Client: The target is an addiction module antitoxin from the Bacteroidota/Chlorobiota group.

Target sequence: MSYTVIIVKSAKKQIIKLPAFAIKEIFKKLIELETTPFPHGYKKLSGFENLYRVRVGQYRIIYYVDNNILIITVVKIGHRKDVYRL

Starting nanobody, numbered sequentially: QVQLVESGGGVVQPGRSLRLSCAASGFTSSIILMGWYRQAPGKQRELVAMILVEAGTTNYADSVKGRFTISRDNSKNTMYLQMNSLKPEDTAVYYCATLTSRDVDGTPYWGQGTQVTVSS

Structure prediction before any mutation:
């Protein structure tokens, strides 16, 4: 089963500002999500249905999974220090 | 700071319609997700409908599919819930919720709620 990954405009803007190595690692994870939407180390975010995160180095990918139409929507890229701090 | 103000609740007979509104103000970080929750007496709060702001993707609880429609007015930063073919089991306090691009674990902002009562 294969998902289509789309990235919202604001998340694309976040990605292009990152160092090249981080961009490569993030895209590797996005490709993985196409076949494995719940990879090792994923977490469901509380409050909303079908909203998840997965870690990539110092970054987190926040994504929404629609199992009916097989679309994953990347809504945010966060740095661990910024996203993790409460 | 973000404020969420719900309106449009009321008392209606079964089979009728209501339209709820949620006005968001206070312009914080980008709102990425908006939704409606409801809580009936003695029950836990449940997600009714949600919308991804940029993508326009919607999702509905099974109990309301085909009867409720979530929509958004980008120009007014307002979200709507059109509730058709209302049933007594739809009776609840309805809450507007948003997720912004904050650095927390996805904890939503909540409105105060608006009462919807469906009774004959």
């Amino acid at each position: 089963m294969s998902y289509t990954v789309i990235i919202v405009k604001s998340a694309k803007k976040q990605i292009i500002k990152l160092p090249a190595f981080a961009i490569k690692e993030i895209f590797k994870k996005l490709i993985e999500l196409e076949t494995t939407p719940f990879p090792h180390g994923y977490k469901k975010l509380s409050g909303f249905e079908n909203l998840y995160r997965v870690r990539v180095g110092q970054y987190r990918i926040i994504y929404y999974v629609d199992n009916n139409i097989l679309i994953i929507t990347v809504v945010k890229i966060g740095h661990r220090k910024d996203v993790y701090r409460l | 700071q973000v404020q969420l103000v719900e309106s449009g609740g009321g008392v209606v007979q079964p089979g009728r319609s209501l339209r709820l509104s949620c006005a968001a103000s206070g312009f914080t970080s980008s709102i990425i997700l908006m939704g409606w929750y409801r809580q009936a007496p003695g029950k836990q709060r449940e997600l009714v409908a949600m919308i991804l702001v940029e993508a326009g993707t919607t999702n509905y609880a099974d109990s309301v599919k085909g009867r409720f429609t979530i929509s958004r007015d980008n120009s007014k930063n307002t979200m709507y819930l059109q509730m058709n073919s209302l049933k007594p089991e739809d009776t609840a306090v309805y809450y507007c919720a948003t997720l912004t691009s904050r650095d927390v674990d996805g904890t939503p902002y909540w409105g105060q709620g608006t009462q919807v009562t469906v009774s004959s």

Every structure and binding outcome here is a computed prediction, with nothing measured in an assay.

I only have budget for mutants that improve binding. Does D105->E in the binder's CDR3 qualify?

Consultant: It doesn't; predicted binding is flat. D105 only grazes target L45 and S46. Glutamate keeps the charge and adds reach, but the mutant has no reliable pose to show where it goes. The starting nanobody remains our template, the best design so far.

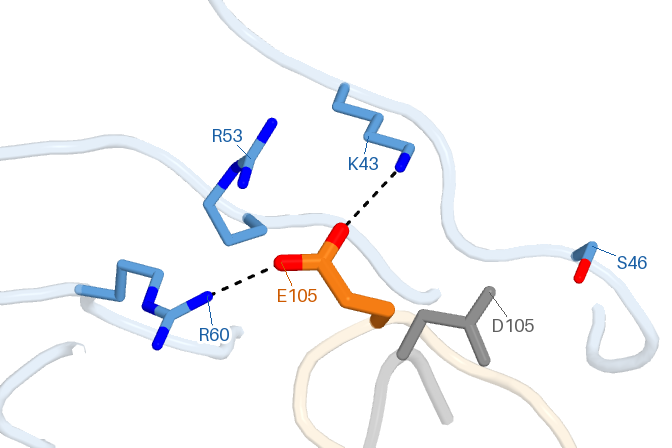
D105->E near target K43, S46, R53 and R60, with the old side chain gray, the new one orange and target residues blue. The close-ups each come from a single predicted structure, whose polar contacts are dashed; the text counts only contacts that most of the models share.

Client: Rate L52->E, in CDR2, as a modification.

Consultant: Harmful, most likely. Binder L52 rests against target Y64, T73 and V75, a largely nonpolar strand surface. The mutant's placement is uncertain, but burying a charge there would plausibly cost favorable interactions with water and return little.

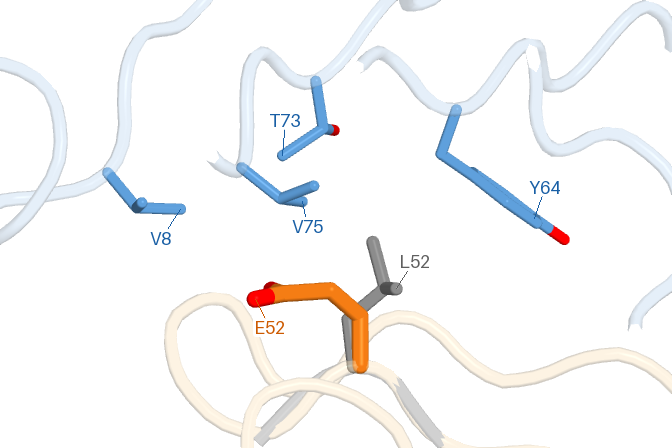
L52->E laid onto the template's pose, with target V8, Y64, T73 and V75.

Client: Does L52->T compromise binding relative to the template?

Consultant: Yes, it is predicted to. Threonine is uncharged, but shorter and more polar than leucine, so it may cover that same patch poorly. That is an inference, since its contacts can't be assigned with confidence.

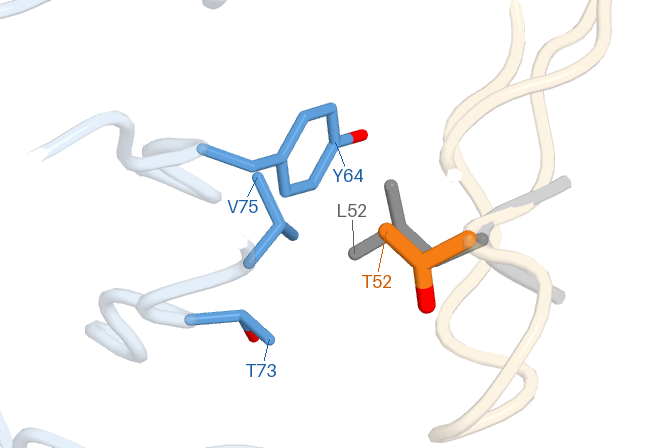
L52->T beside target Y64, T73 and V75.

Client: Good or bad for binding: N59->Y in CDR2 together with L99->K in CDR3?

Consultant: Good, by a large predicted margin. Binder position 59 trades a hydrogen bond to target Y64 for packing against target E49. At binder position 99, lysine keeps leucine's contact with target F48 and adds a hydrogen bond to the target's S46 backbone. Its hydrocarbon stem and polar tip seem suited to a loop offering both an aromatic ring and exposed backbone.

Elsewhere, binder E54 gains a hydrogen bond to the target's K9 backbone, and binder L52 loses target V75. This comparison can't divide the credit between the substitutions. Both go into the new template.

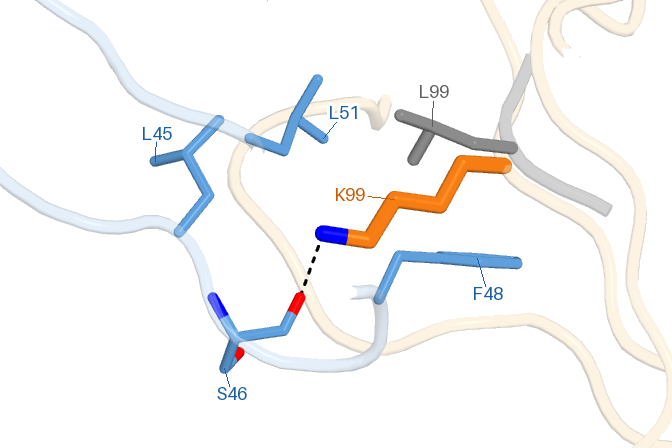
L99->K among target L45, S46, F48 and L51.

Client: Does L52->M earn a place in my budget?

Consultant: It doesn't; predicted binding drops sharply. Methionine touches target Y64 and T73 just as leucine does, so the contacts don't explain the loss. Leucine's compact, branched shape may simply fit better than a flexible chain.

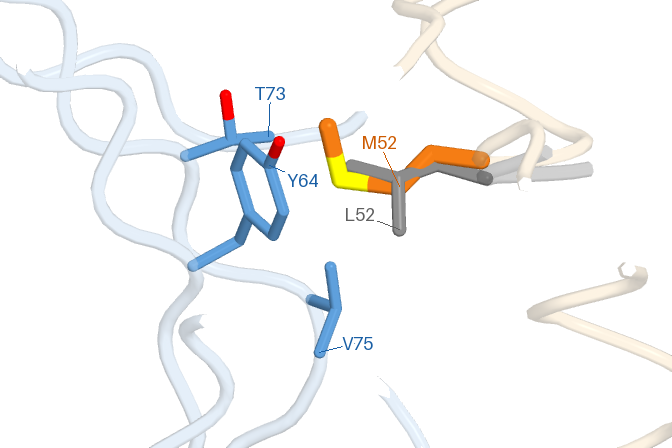
L52->M beside target Y64, T73 and V75.

Client: How would you rate A97->I, at the base of CDR3?

Consultant: Very harmful, most likely. Binder A97 lies just within reach of target F48. No dependable pose emerges for the mutant, but isoleucine may crowd the space that ring occupies.

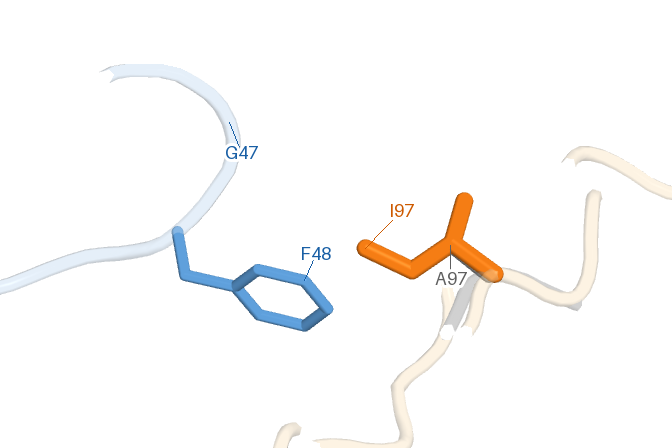
A97->I laid onto the template's pose, with target G47 and F48.

Client: Does pairing T57->R in CDR2 with S101->T in CDR3 compromise binding?

Consultant: Yes, severely, in the prediction. In the template, T57 lies against target Y64, and the backbone of S101 hydrogen bonds to target K76. A long, charged arginine could disturb the first contact, or a branched threonine the second. With two substitutions and an unresolved pose, neither can take the blame alone.

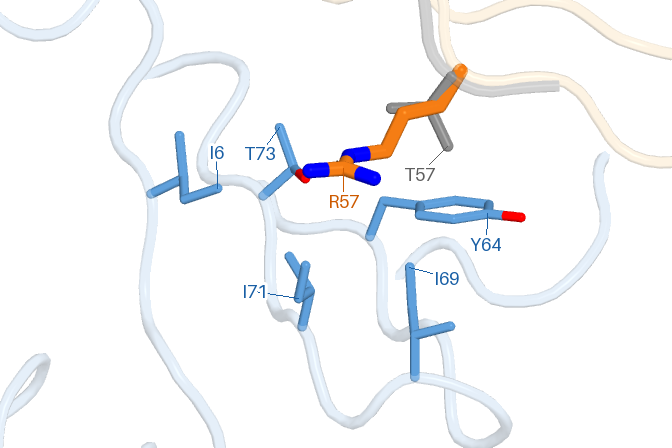
T57->R with target I6, Y64, I69, I71 and T73.

Client: Is T107->E in CDR3 good or bad for binding?

Consultant: Good, the prediction says. Binder T107 has no consistent partner, whereas glutamate hydrogen bonds to target S46. The longer side chain probably bridges a gap that threonine can't, adding another hold on the loop that carries target F48. E107 joins the template.

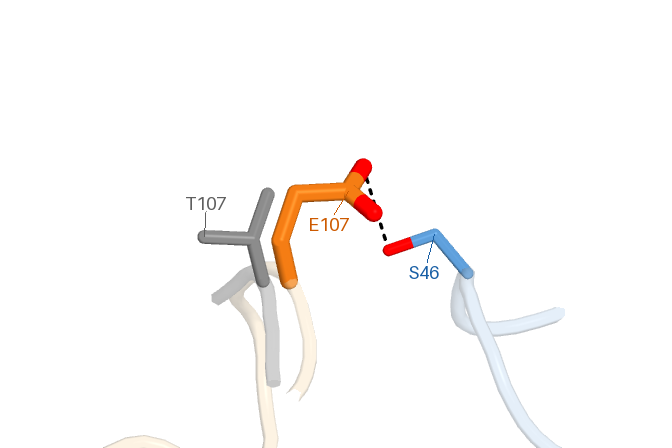
T107->E next to target S46.

Client: Does A55->F in CDR2 qualify for my budget?

Consultant: It doesn't; expected binding falls a long way. Binder A55 brushes target V8 and T73. There may be too little room for a phenyl ring at this edge, although the mutant's geometry is too uncertain to confirm a clash.

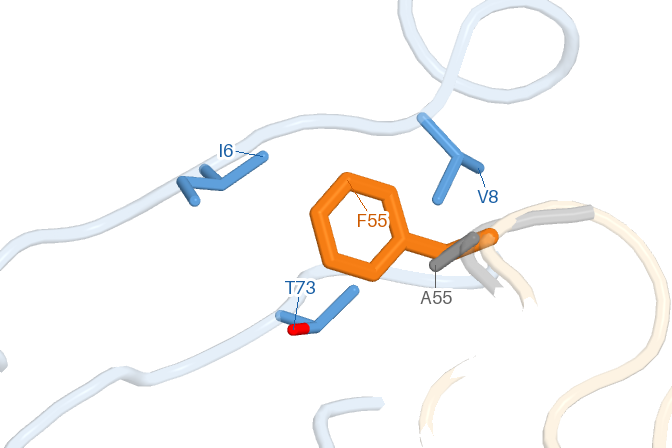
A55->F near target I6, V8 and T73.

Client: Rate S101->Y for me.

Consultant: Harmful, most likely. Tyrosine keeps the binder's backbone hydrogen bond to target K76, packs against target Q14, K76 and L86, and hydrogen bonds to the target's I77 backbone. Those additions leave the decline unexplained, and show that more contact need not mean better predicted binding.

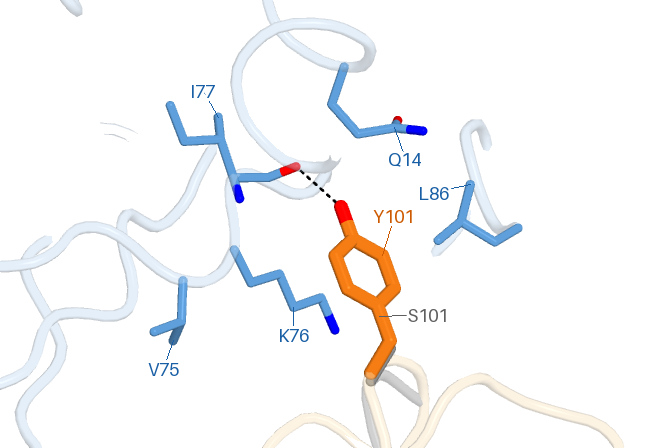
S101->Y among target Q14, V75, K76, I77 and L86.

Client: Does V104->I in CDR3 compromise binding?

Consultant: No, it is predicted to match the template. Valine contacts target I62, and isoleucine also reaches target L51. Binder I32 picks up target V75, while binder Y37 and A97 settle against target F48. Either branched hydrophobic residue appears adequate, so V104 stays.

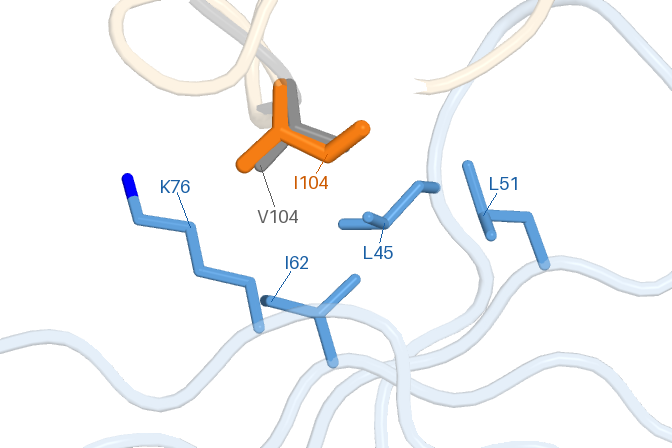
V104->I with target L45, L51, I62 and K76.

Client: Good or bad: M34->L in CDR1?

Consultant: Bad, with a large computed loss. Both residues scarcely reach target F48, and binder M50 loses its contact with target E49. That seems too little to explain the drop. This position usually points into a nanobody's core, so leucine may shift the support beneath the binding surface.

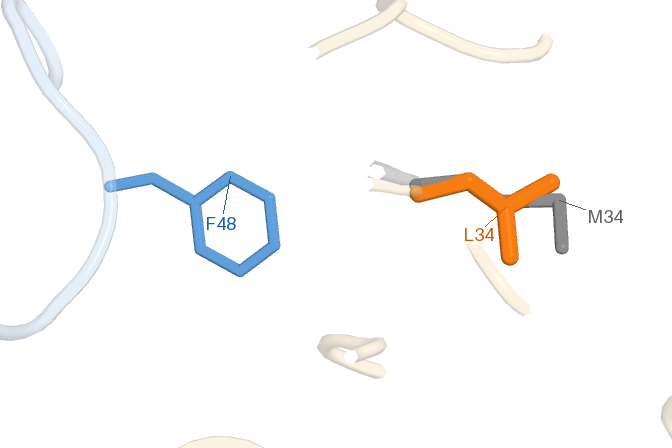
M34->L near target F48.

Client: On the present template, is D105->E worth my budget?

Consultant: It is; predicted binding goes up. Binder D105 now forms salt bridges with target R53 and R60. Glutamate keeps both and also packs against target L45, R60 and I62, presumably thanks to its extra methylene. The same substitution is neutral in the starting nanobody, so its value seems to depend on the surrounding residues. E105 enters the template.

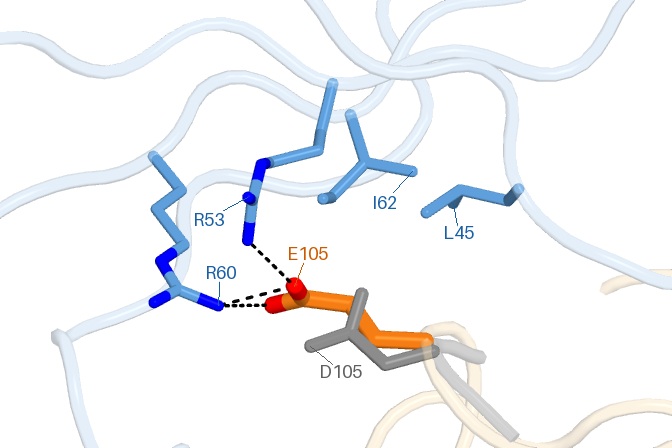
D105->E among target L45, R53, R60 and I62.

Client: What is your rating of G35->D in CDR1?

Consultant: Strongly harmful, most likely. Glycine hardly touches target F48, while aspartate presses against it. Binder L47 and M50 lose that ring as A97 gains it, and binder Y37 shifts its hydrogen bonding from the backbone of target F48 to those of G47 and E49. I infer that glycine leaves room for the ring, and aspartate pushes a charge into that nonpolar space.

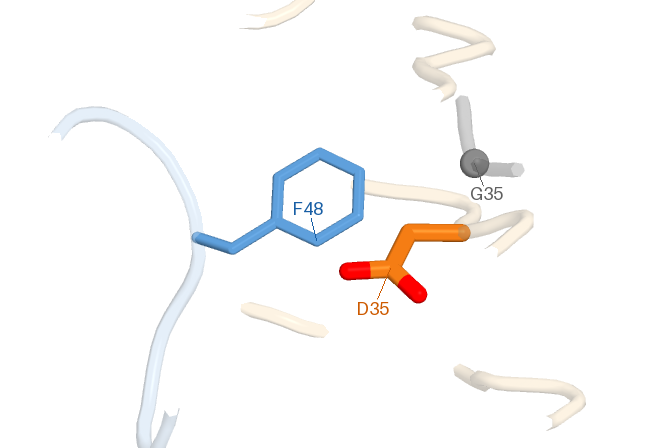
G35->D beside target F48.

Client: Does going back with Y59->N compromise binding?

Consultant: No, modelled binding is about equal. Asparagine gives up tyrosine's packing against target E49 and recovers the hydrogen bond to target Y64. This suggests that L99->K supplies most of the earlier pair's benefit, though the background has since changed. The template keeps Y59.

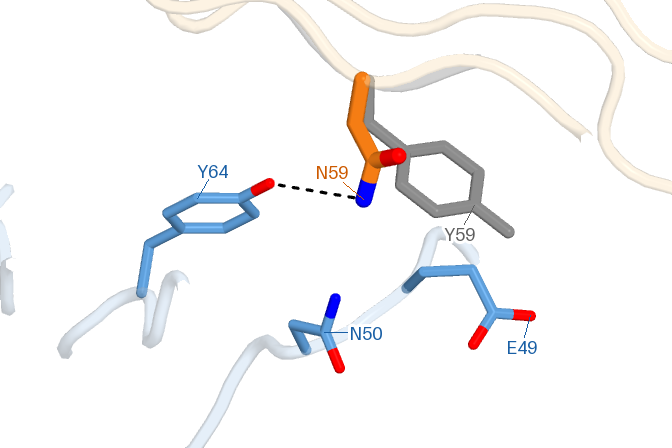
Y59->N with target E49, N50 and Y64.

Client: Good or bad for binding: S101->W?

Consultant: Neither, as predicted. The binder's backbone still bonds to target K76, tryptophan lies against target Q14, K76 and D82, and binder E105 adds packing with target R53. As with tyrosine, the extra surface brings no advantage, and the contacts don't reveal why the two aromatics fare differently. S101 stays.

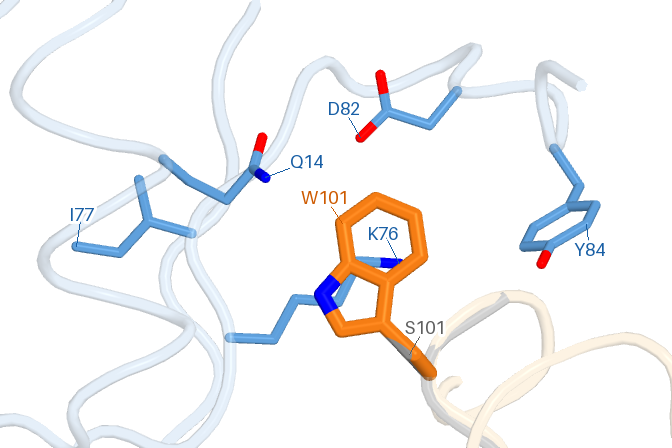
S101->W among target Q14, K76, I77, D82 and Y84.

Client: With my budget limited to improvements, does D103->K in CDR3 qualify?

Consultant: It doesn't; computed binding is flat. Neither side chain holds a lasting contact with the target, which probably explains why reversing the charge is tolerated. Binder K99 gains contact with target L51, but the template is unchanged.

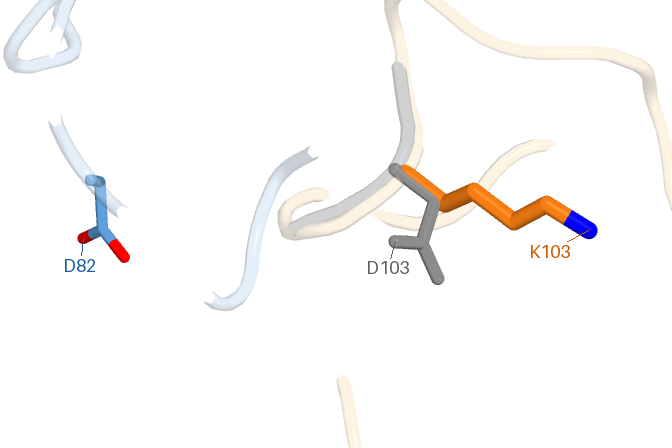
D103->K near target D82.

Client: Rate R102->K, also in CDR3.

Consultant: Neutral, most likely. Arginine only skims target K76, and lysine skims target K76 and V83. The substitution preserves the charge at a peripheral position, so little seems to be at stake. R102 remains.

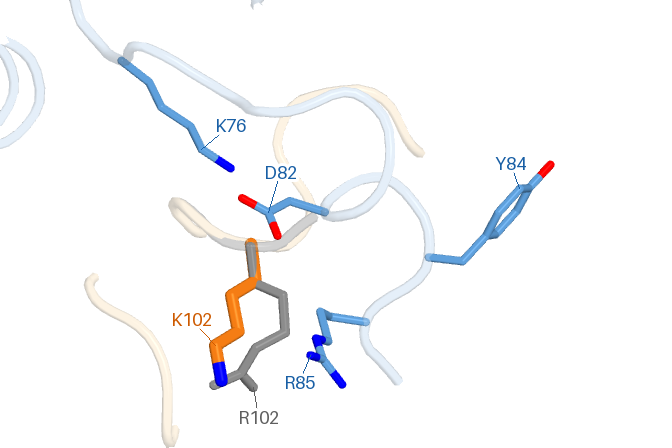
R102->K with target K76, D82, Y84 and R85.

Client: Does R102->E combined with E105->D compromise binding?

Consultant: Yes, the predicted loss is large. Binder D105 keeps the salt bridges to target R53 and R60 but lacks glutamate's packing against L45, R60 and I62. New contacts from binder E102, L52 and S101, to target R85, V75 and K76 respectively, don't compensate. Shortening residue 105 undoes an earlier gain and probably contributes; the effect of R102->E alone is unknown.

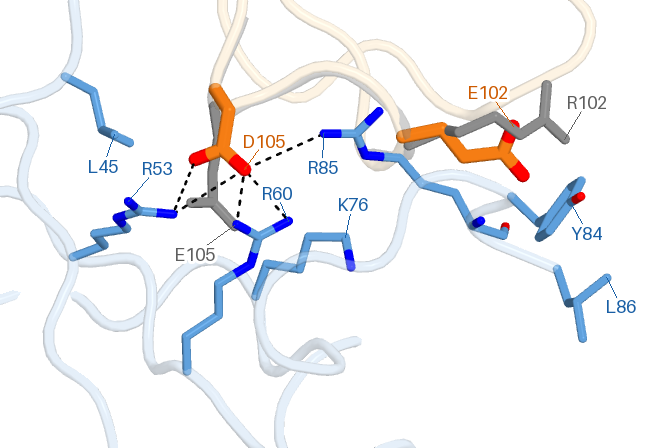
R102->E and E105->D with target L45, R53, R60, K76, Y84, R85 and L86.

Client: Which design comes out best overall?

Consultant: The template carrying N59->Y, L99->K, D105->E and T107->E. It is predicted to bind far better than the start, with a confidently modelled interface.

Its sequence: QVQLVESGGGVVQPGRSLRLSCAASGFTSSIILMGWYRQAPGKQRELVAMILVEAGTTYYADSVKGRFTISRDNSKNTMYLQMNSLKPEDTAVYYCATKTSRDVEGEPYWGQGTQVTVSS

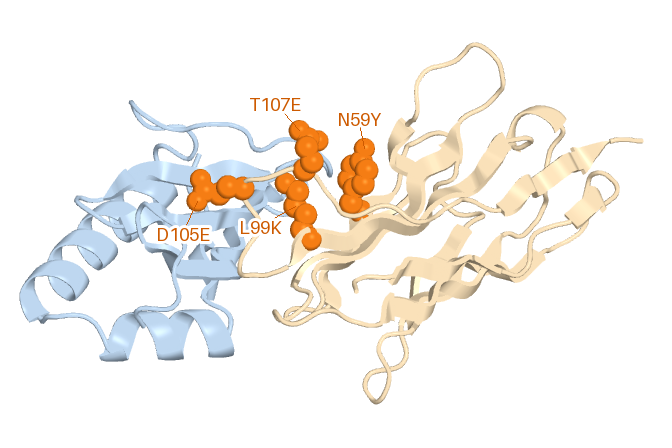
The whole final complex, with the target pale blue, the binder pale orange and side chains that differ from the start as orange spheres.

Client: So what does this target want from a binder?

Consultant: The predictions favor a nonpolar cradle for target F48, formed by binder L33, L47, M50, P108 and the stem of K99. Hydrogen bonds secure the same target loop, from binder Y37 to the F48 backbone and from the long, polar K99 and E107 to S46. At binder position 105, they favor glutamate in this setting, pairing with target R53 and R60 while packing alongside them. Valine or isoleucine at binder position 104 covers target I62.

In CDR2, leucine is the preferred residue of those tried at 52, facing target Y64 and T73. Binder T57 also rests on Y64, and binder E54 hydrogen bonds to target K9 and S10. Position 59 accepts tyrosine or asparagine. Back in CDR3, serine suffices at 101, whose backbone bonds to target K76, and 102 and 103 each tolerate lysine.

The predictions argue against replacing binder L52 or M34, putting aspartate at G35, or adding bulk at A55 or A97. At those three small residues, leaving room appears to serve better than adding side chain.